The nanobody covers a mixed surface on its target, a PqqD family protein from Enterococcus. On one side lie a strand and a short loop; on the other, helices and a longer loop present aromatic side chains among charged ones, mostly acidic. All structures and effects on binding described here are computed rather than measured, and may be mistaken.

Target sequence: MRLNGELAYEKLGNDLYLSLNDEIYLLDNEVSIYIFELLKTNVALSHVKEKVLIRFADSGDYSNEEKEKYITEFISDLINNQILLQDQVNQ

Starting nanobody: QVQLVQSGGGLVQAGGSLRLSCAASVRSLSGYTMGWYRQAPGKQRELVADILPFGRTNYADSGKGRFTISRDNAKNTVYLQMNRLKPEDTAVYYCHAKPRIRRGNPAWGQGTQVTVSS

Modelled complex:
Amino acid sequence: MRLNGELAYEKLGNDLYLSLNDEIYLLDNEVSIYIFELLKTNVALSHVKEKVLIRFADSGDYSNEEKEKYITEFISDLINNQILLQDQVNQ
Amino acid sequence: QVQLVQSGGGLVQAGGSLRLSCAASVRSLSGYTMGWYRQAPGKQRELVADILPFGRTNYADSGKGRFTISRDNAKNTVYLQMNRLKPEDTAVYYCHAKPRIRRGNPAWGQGTQVTVSS
Repeated sequence: MRLNGELAYEKLGNDLYLSLNDEIYLLDNEVSIYIFELLKTNVALSHVKEKVLIRFADSGDYSNEEKEKYITEFISDLINNQILLQDQVNQ
Repeated sequence: QVQLVQSGGGLVQAGGSLRLSCAASVRSLSGYTMGWYRQAPGKQRELVADILPFGRTNYADSGKGRFTISRDNAKNTVYLQMNRLKPEDTAVYYCHAKPRIRRGNPAWGQGTQVTVSS
């Protein structure tokens, strides 16, 4: 998985602004921003899950299953908006 | 589009308690930052409390120690428990929801009047 080469982004305060195809998106929570930072390199989903579960291990209100669901749904959102590109089939 | 339906407001005497509820039309609240703002007559809308993904909470100083935000993921509902209410807590309380990635404005509930009599 890799970021779209046409994506522009800028961190302003505690928020991350993304721009692609004349659309502006906002990431305004630490979990989504951390995932995005990992995605700046060409990485596998398993690597992203591993890093996120370690980084946020002390969030005792959420199970690892709930955290993984968040990660997979956020990644899907990025793919559906063409912010993140997959290296394989478009299913 | 997320739709938010609020309940639980009303009139209460100073020192009393109320619990506000906000039900969301989503599959899981765990992907959202949820919270409350309030607006008193003639004042700007201000943050009261929010709950972030993975459970981090933030409270405005005006309600810290008296207000508790929580969520019930099974009911897709977030709550604001307000204890030791004061007349200055009188306002319209608005629930809000912000998704994992946001375009445009956050979703808002319809508003719930809270009136605290002395």

Numbering runs sequentially along each chain, without an antibody scheme, and mutations are always in the binder.

At the start, S30 in CDR1 and framework R71 hydrogen-bond to target Y62. In CDR2, P53 rests on target N29 and Y70, F54 sits among target V31, F56, Y62, K67 and Y70, and R56 pairs with target E30. In CDR3, K98 and R102 pair with target D28, R100 pairs with target E73 and D77, and I101 and R103 lie against target Y25.

## Trial 1: R56Y

R56Y is predicted to bind much more tightly and becomes the working design. This CDR2 position gives up its salt bridge to target E30; the tyrosine instead lies against target F56, D58 and S59 and hydrogen-bonds to D58. Covering the nonpolar ring of target F56 is plausibly worth more than an ion pair that competes with water.

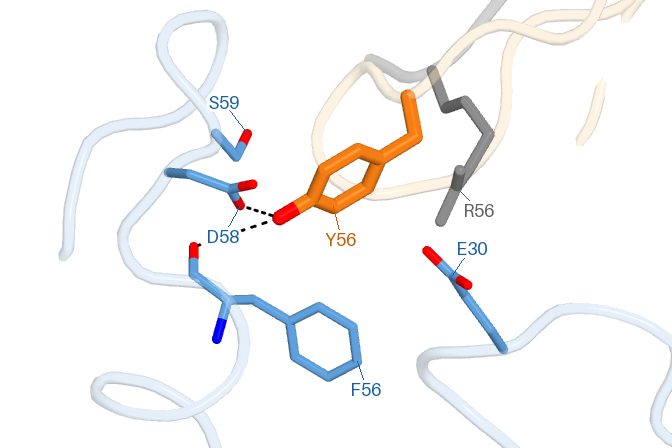
R56Y near target E30, F56, D58 and S59, with the old side chain gray, the new one orange and target residues blue. These views use one predicted model apiece and draw its polar contacts as dashes; some don't hold up in repeat predictions, and the text doesn't count them.

## Trial 2: S30I

S30I is predicted to be neutral and is not kept. Isoleucine preserves the backbone hydrogen bond to target Y62 and extends CDR1's contact to target E66, K69 and Y70. Elsewhere, hydrogen bonds are both gained and lost, which may offset the added packing.

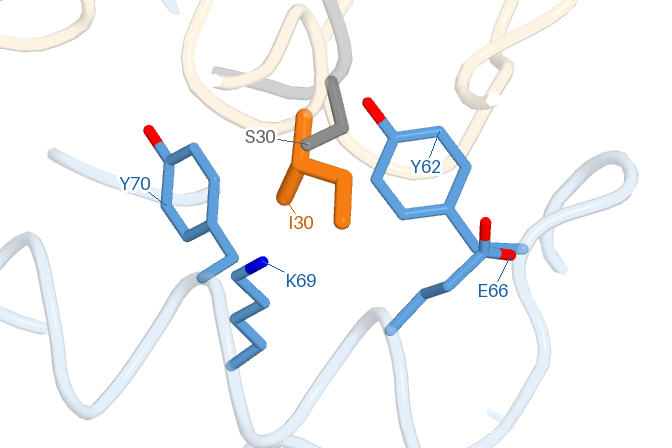
S30I beside target Y62, E66, K69 and Y70.

## Trial 3: F54M+K98L

F54M+K98L ranks worse than the working design. Methionine occupies much the same pocket as phenylalanine, reaching target I71 but leaving Y62. Leucine still touches target D28 but cannot form lysine's salt bridge. The lost ring, the lost charge or both could be responsible.

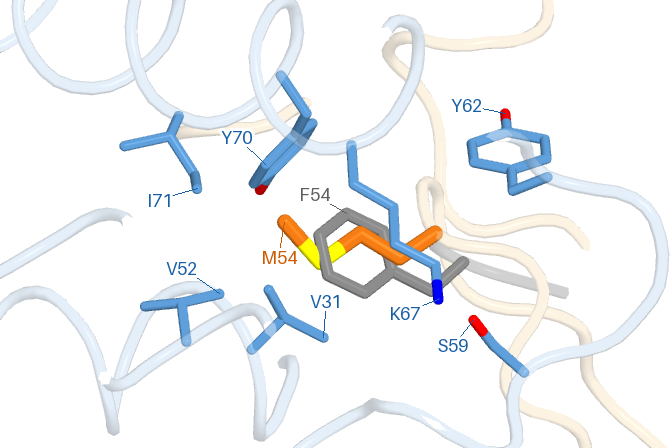
F54M among target V31, V52, Y62, K67, Y70 and I71.

## Trial 4: I101T+R102L

With I101T+R102L, the nanobody is predicted to bind far more weakly. Isoleucine lies against target Y25, L27 and D77, whereas the smaller, more polar threonine finds no lasting contact. Leucine at 102 touches target Y25 but loses the salt bridge to D28 and the main-chain hydrogen bond with L26. Together, the mutations appear to loosen CDR3 from the target strand.

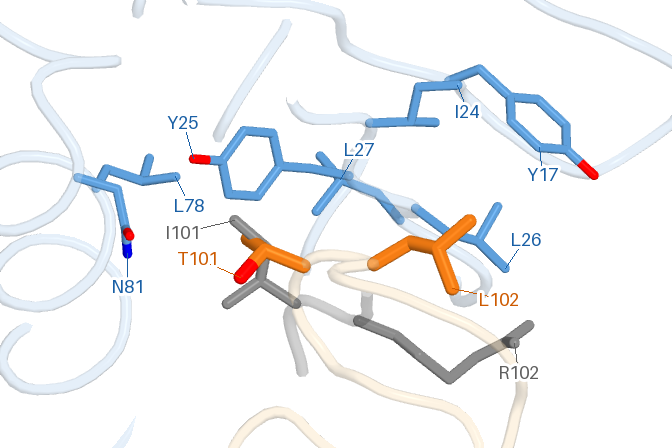
I101T+R102L near target Y25, L26, L27, L78 and N81.

## Trial 5: Y56I+I101L

Y56I+I101L is predicted to be beneficial, and both mutations are carried forward. Isoleucine at 56 loses the hydrogen bond to target D58 but stays on target F56 and touches E30. Leucine at 101 retains target Y25, L27 and D77 and also reaches L78 and I83. Its different branching may suit this largely hydrophobic patch, though the pair does not reveal which mutation supplies the gain.

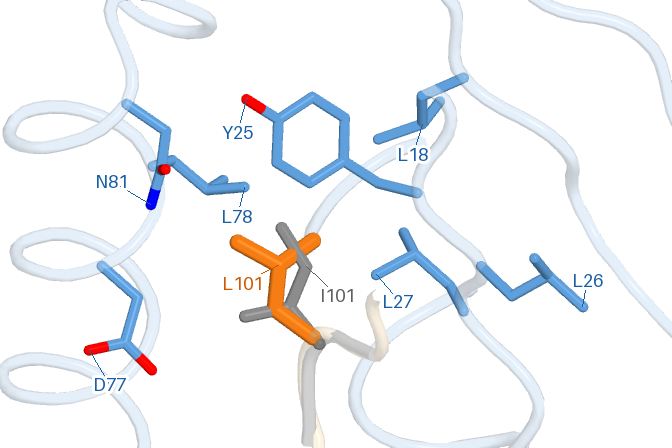
I101L among target L18, Y25, L27, D77, L78 and N81.

## Trial 6: S30R+R100S

S30R+R100S ranks better and becomes the working design. Binder position 100 surrenders its salt bridges to target E73 and D77, but serine hydrogen-bonds to target N29 and Y70 while staying against Y70 and F74. The new CDR1 arginine pairs with target E66 and E73, despite lying near the positive K69. Binder F54 also gains main-chain hydrogen bonds with target D61 and Y62. In effect, target E73 changes partners, and neither mutation can be credited alone.

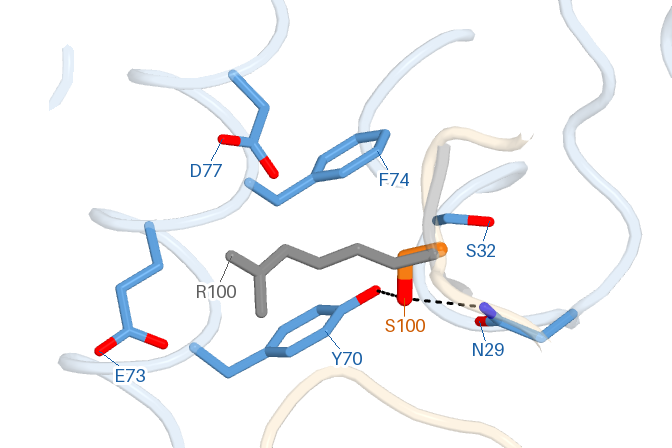
R100S near target N29, S32, Y70, E73, F74 and D77.

## Trial 7: G31R

G31R is predicted to be deleterious. The CDR1 glycine only grazes target Y70, while arginine lies against it and forms salt bridges with target E73 and D77. Binder F54 loses its main-chain bond with target Y62, but the contacts do not clearly explain the result. Perhaps the loop benefits from glycine's backbone freedom.

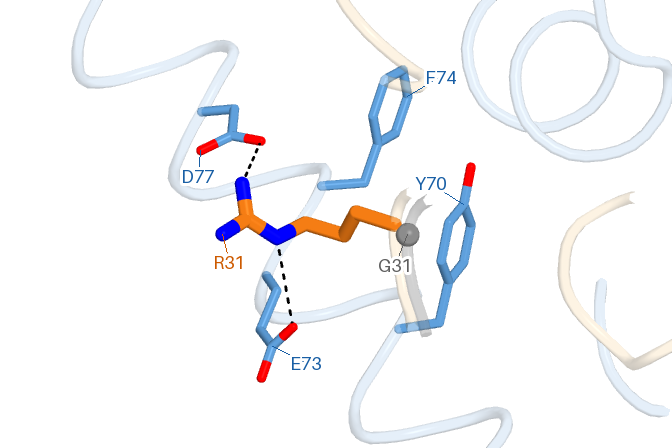
G31R beside target Y70, E73, F74 and D77.

## Trial 8: F54L+L101S

F54L+L101S ranks far worse. The variant cannot be placed reliably on the target, so its contacts are unknown. Leucine removes the ring that sits among target V31, V52, F56 and Y70, and serine removes the nonpolar bulk facing target L27, L78 and I83. Weakening both hydrophobic anchors probably leaves too little to fix the binder's orientation.

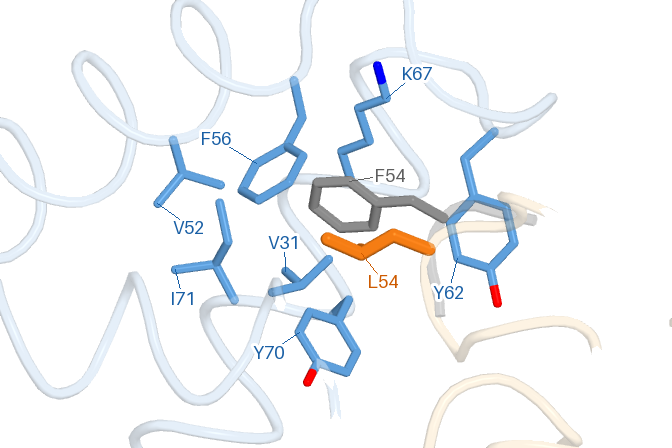
F54L, laid onto the working design's pose, among target V31, V52, F56, Y62 and Y70.

## Trial 9: S100Y+L101F

S100Y+L101F is predicted to be highly damaging. Tyrosine at 100 abandons serine's hydrogen bonds to target N29 and Y70 and bonds to D77 instead. Phenylalanine at 101 keeps leucine's partners, adding target F74 and a main-chain bond with L26. Meanwhile, binder R30 loses its hold on target Y62. The larger rings may shift the whole binder, so extra local contact need not mean a better fit.

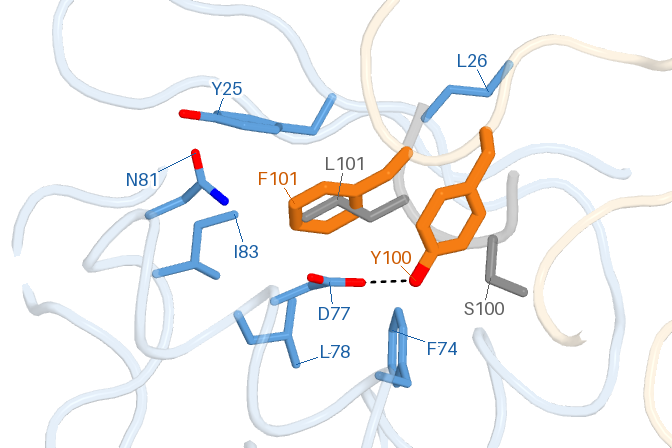
S100Y+L101F near target Y25, L26, F74, D77, L78 and I83.

## Trial 10: L29F+R30S

L29F+R30S ranks about the same, leaving the working design unchanged. Leucine at 29 hardly reaches the target, and phenylalanine makes no stable contact. Serine at 30 keeps the backbone bond to target Y62 but loses the salt bridges to E66 and E73. Those bridges seem dispensable here, perhaps because binder S28 picks up a hydrogen bond to target E73.

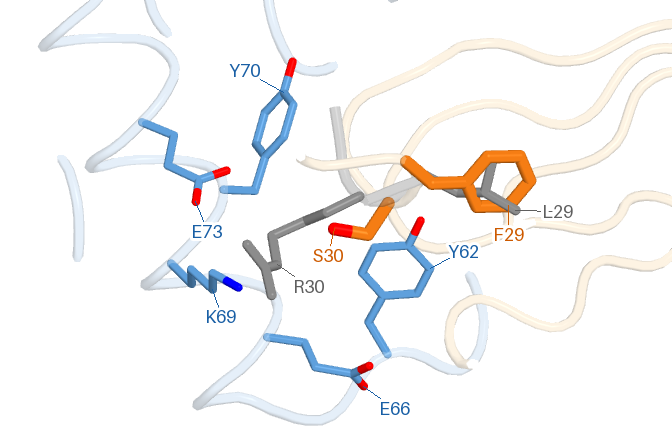
L29F+R30S near target Y62, E66, K69, Y70 and E73.

## Trial 11: P53M+F54M

The P53M+F54M variant is predicted to bind much worse. Methionine at 53 leaves target N29 for V31, S32 and F74, while methionine at 54 loses the rings of target F56 and Y62. The hydrogen bonds from binder R30 to target Y62 and binder S100 to target N29 also disappear. Flexible side chains may hold CDR2 in place less well than a rigid proline and a flat ring.

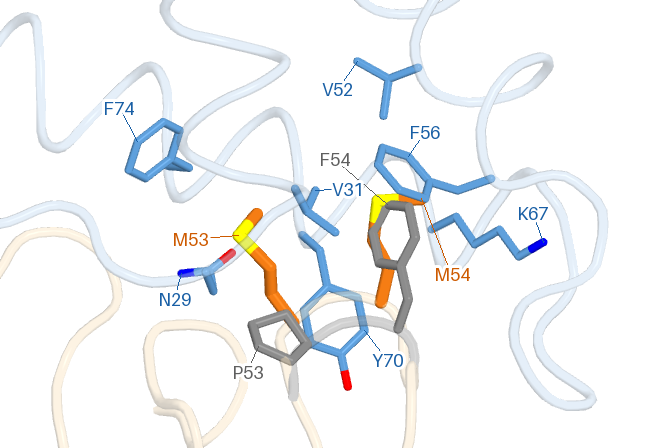
P53M+F54M among target N29, V31, V52, F56, Y70 and F74.

## Trial 12: R30W

R30W is predicted to bind more weakly. Tryptophan covers the same stretch of target helix and keeps the backbone bond to Y62, but cannot form salt bridges with E66 and E73. Since serine also lacks them and is tolerated alongside L29F, lost charge is an incomplete explanation. A bulky ring may suit this charged surface poorly.

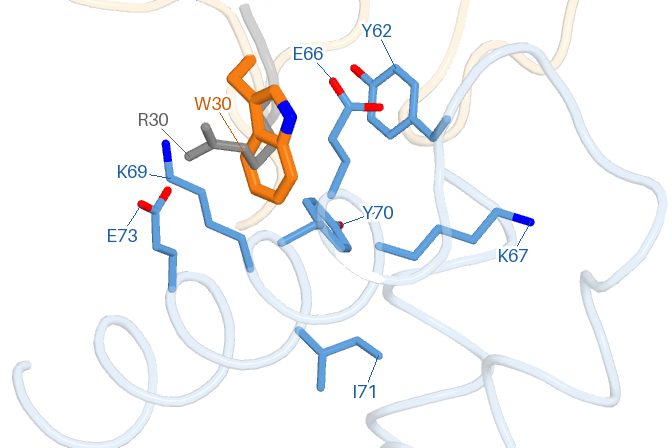
R30W beside target Y62, E66, K69, Y70 and E73.

## Trial 13: F54H+S100H

F54H+S100H is predicted to be strongly deleterious. No dependable binding geometry emerges, so any explanation rests on the old contacts. Histidine at 54 would bring polar nitrogens into a largely nonpolar pocket, and at 100 it might crowd the space beside target N29, Y70 and F74.

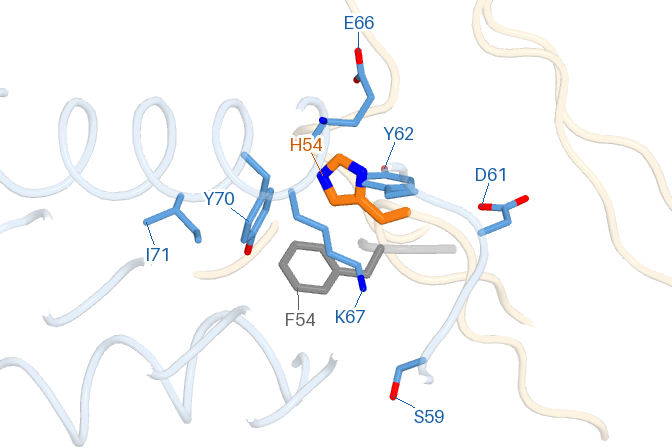
F54H, superimposed on the working design's pose, near target D61, Y62, K67, Y70 and I71.

## Trial 14: S100T+R102T

S100T+R102T ranks much worse. Threonine at 100 preserves the contacts with target Y70 and F74 but loses the hydrogen bond to N29. At 102, the main-chain bond with target L26 survives, while the packing against L26 and the salt bridge to D28 vanish. Backbone pairing alone appears insufficient, although either mutation could carry the cost.

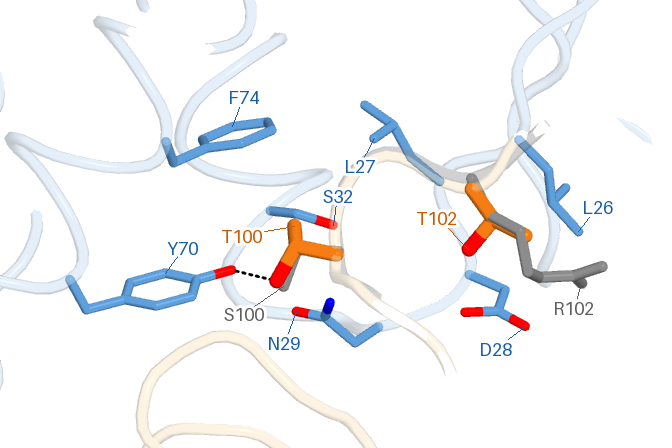
S100T+R102T near target L26, D28, N29, Y70 and F74.

## Trial 15: T33I+G55D

T33I+G55D is predicted to be damaging. Both positions go from marginal to closer contact, isoleucine with target N29 and aspartate with target Y62. However, binder R30 lets go of target Y62, and binder F54 loses its main-chain bond with target D61. A side chain at 55 may disturb the close approach to this target loop.

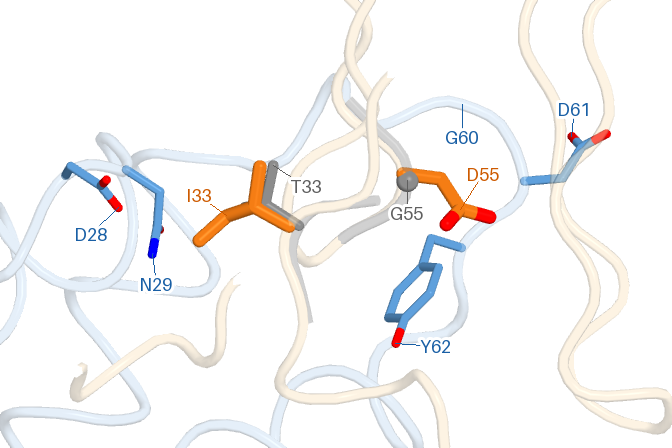
T33I+G55D near target D28, N29, G60, D61 and Y62.

## Trial 16: P53L+S100A

With P53L+S100A, the design is predicted to bind far more weakly. Leucine keeps proline's partners and adds target V31, yet binder R30 loses target Y62, as it does in the variant containing P53M. Alanine stays against target Y70 and F74 but has no hydroxyl for serine's hydrogen bonds. Altered loop shape and lost polar contacts are both plausible causes.

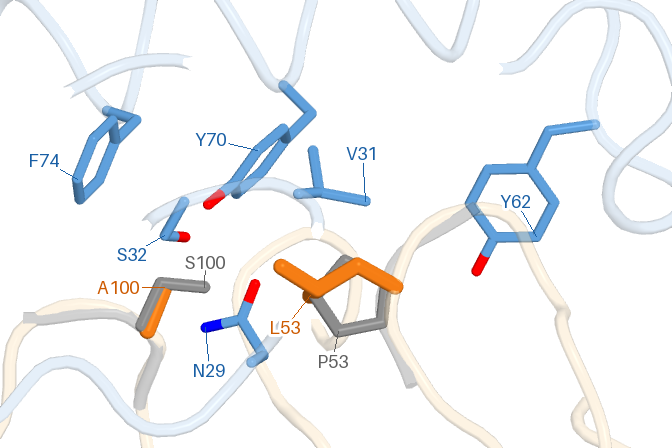
P53L+S100A among target N29, V31, Y62, Y70 and F74.

## Trial 17: G55K+K98R

G55K+K98R ranks worse. Arginine at 98 maintains the salt bridge to target D28. Lysine at 55 presses against target Y62, and again binder R30 loses target Y62 while binder F54 loses its bond with target D61. Opposite charges at 55 accompany the same losses, suggesting a problem of size, though neither is tested alone.

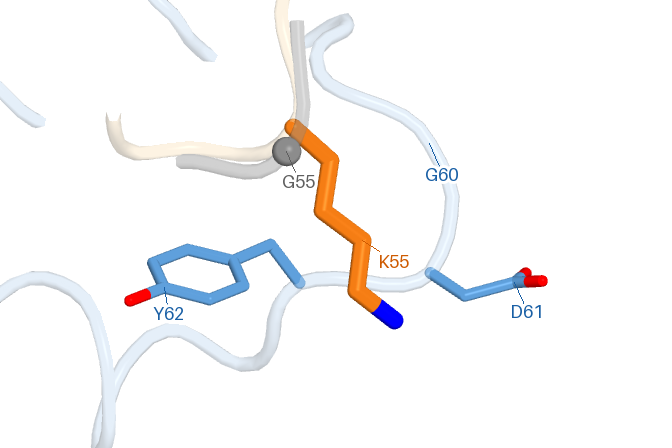
G55K beside target G60, D61 and Y62.

## Trial 18: L52Q

L52Q is predicted to be tolerated, without a gain, and is not adopted. Like leucine, glutamine at this CDR2 position touches target N29, and it adds a hydrogen bond to the backbone of target E30. Binder F54 loses its main-chain bonds with target D61 and Y62, which may cancel the benefit.

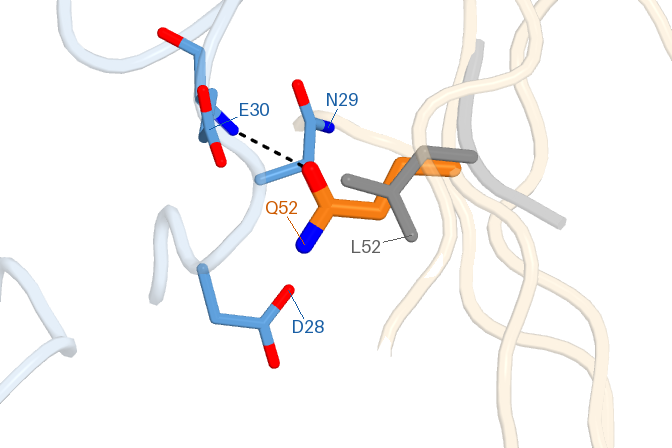
L52Q beside target D28, N29 and E30.

## Trial 19: P53L+F54Q

P53L+F54Q is predicted to bind far worse. The modelled complex is too uncertain for contacts to be assigned. Removing proline's constraint while offering a polar amide to the pocket around target V31, V52 and F56 probably undermines the CDR2 anchor.

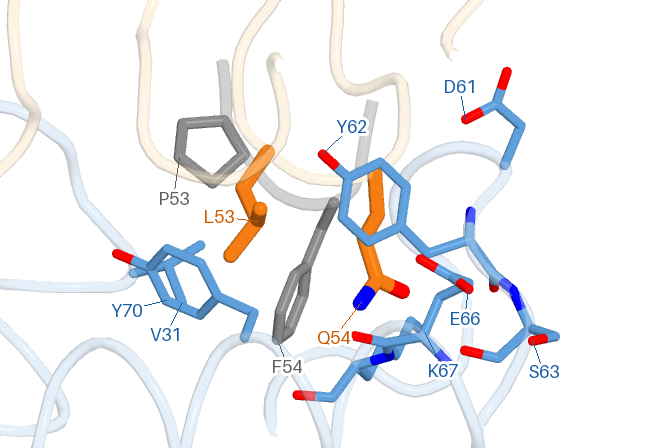
P53L+F54Q, laid onto the working design's pose, near target V31, Y62, K67 and Y70.

## What this target wants

The best design overall comes from trial 6. It carries S30R+R56I+R100S+I101L relative to the starting nanobody and is predicted to bind much more tightly, with a confidently modelled interface.

Final sequence: QVQLVQSGGGLVQAGGSLRLSCAASVRSLRGYTMGWYRQAPGKQRELVADILPFGITNYADSGKGRFTISRDNAKNTVYLQMNRLKPEDTAVYYCHAKPSLRRGNPAWGQGTQVTVSS

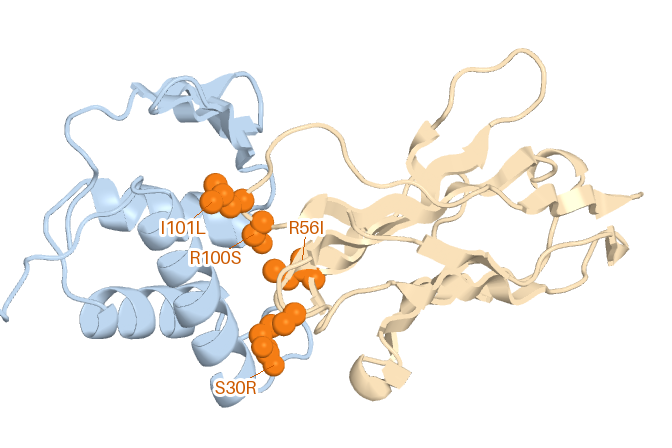
The final complex, with the target pale blue, the binder pale orange and the side chains that differ from the start as orange spheres.

The predictions favor hydrophobic anchors in both CDR2 and CDR3: phenylalanine at binder position 54, in the pocket lined by target V31, V52, F56, Y62 and Y70, and leucine at 101, against target Y25, L27, L78 and I83. At binder position 56 they favor an uncharged side chain, isoleucine or tyrosine, that covers target F56.

Around these anchors, the favored arrangement has serine at 100 bonding to target N29 and Y70, and positive side chains at 98 and 102 facing target D28, with the backbone of 102 paired to target L26. Binder positions 30 and 52 are more forgiving, although tryptophan at 30 ranks worse.

The predictions argue against replacing binder G31, P53 or G55, making the anchors smaller or polar, and crowding positions 100 and 101 with rings. Many of these preferences rest on paired mutations, so they are firmer for the combinations than for any one residue. Added contact at one position is often accompanied by losses around target D61 and Y62, and the predictions favor keeping that backbone fit intact.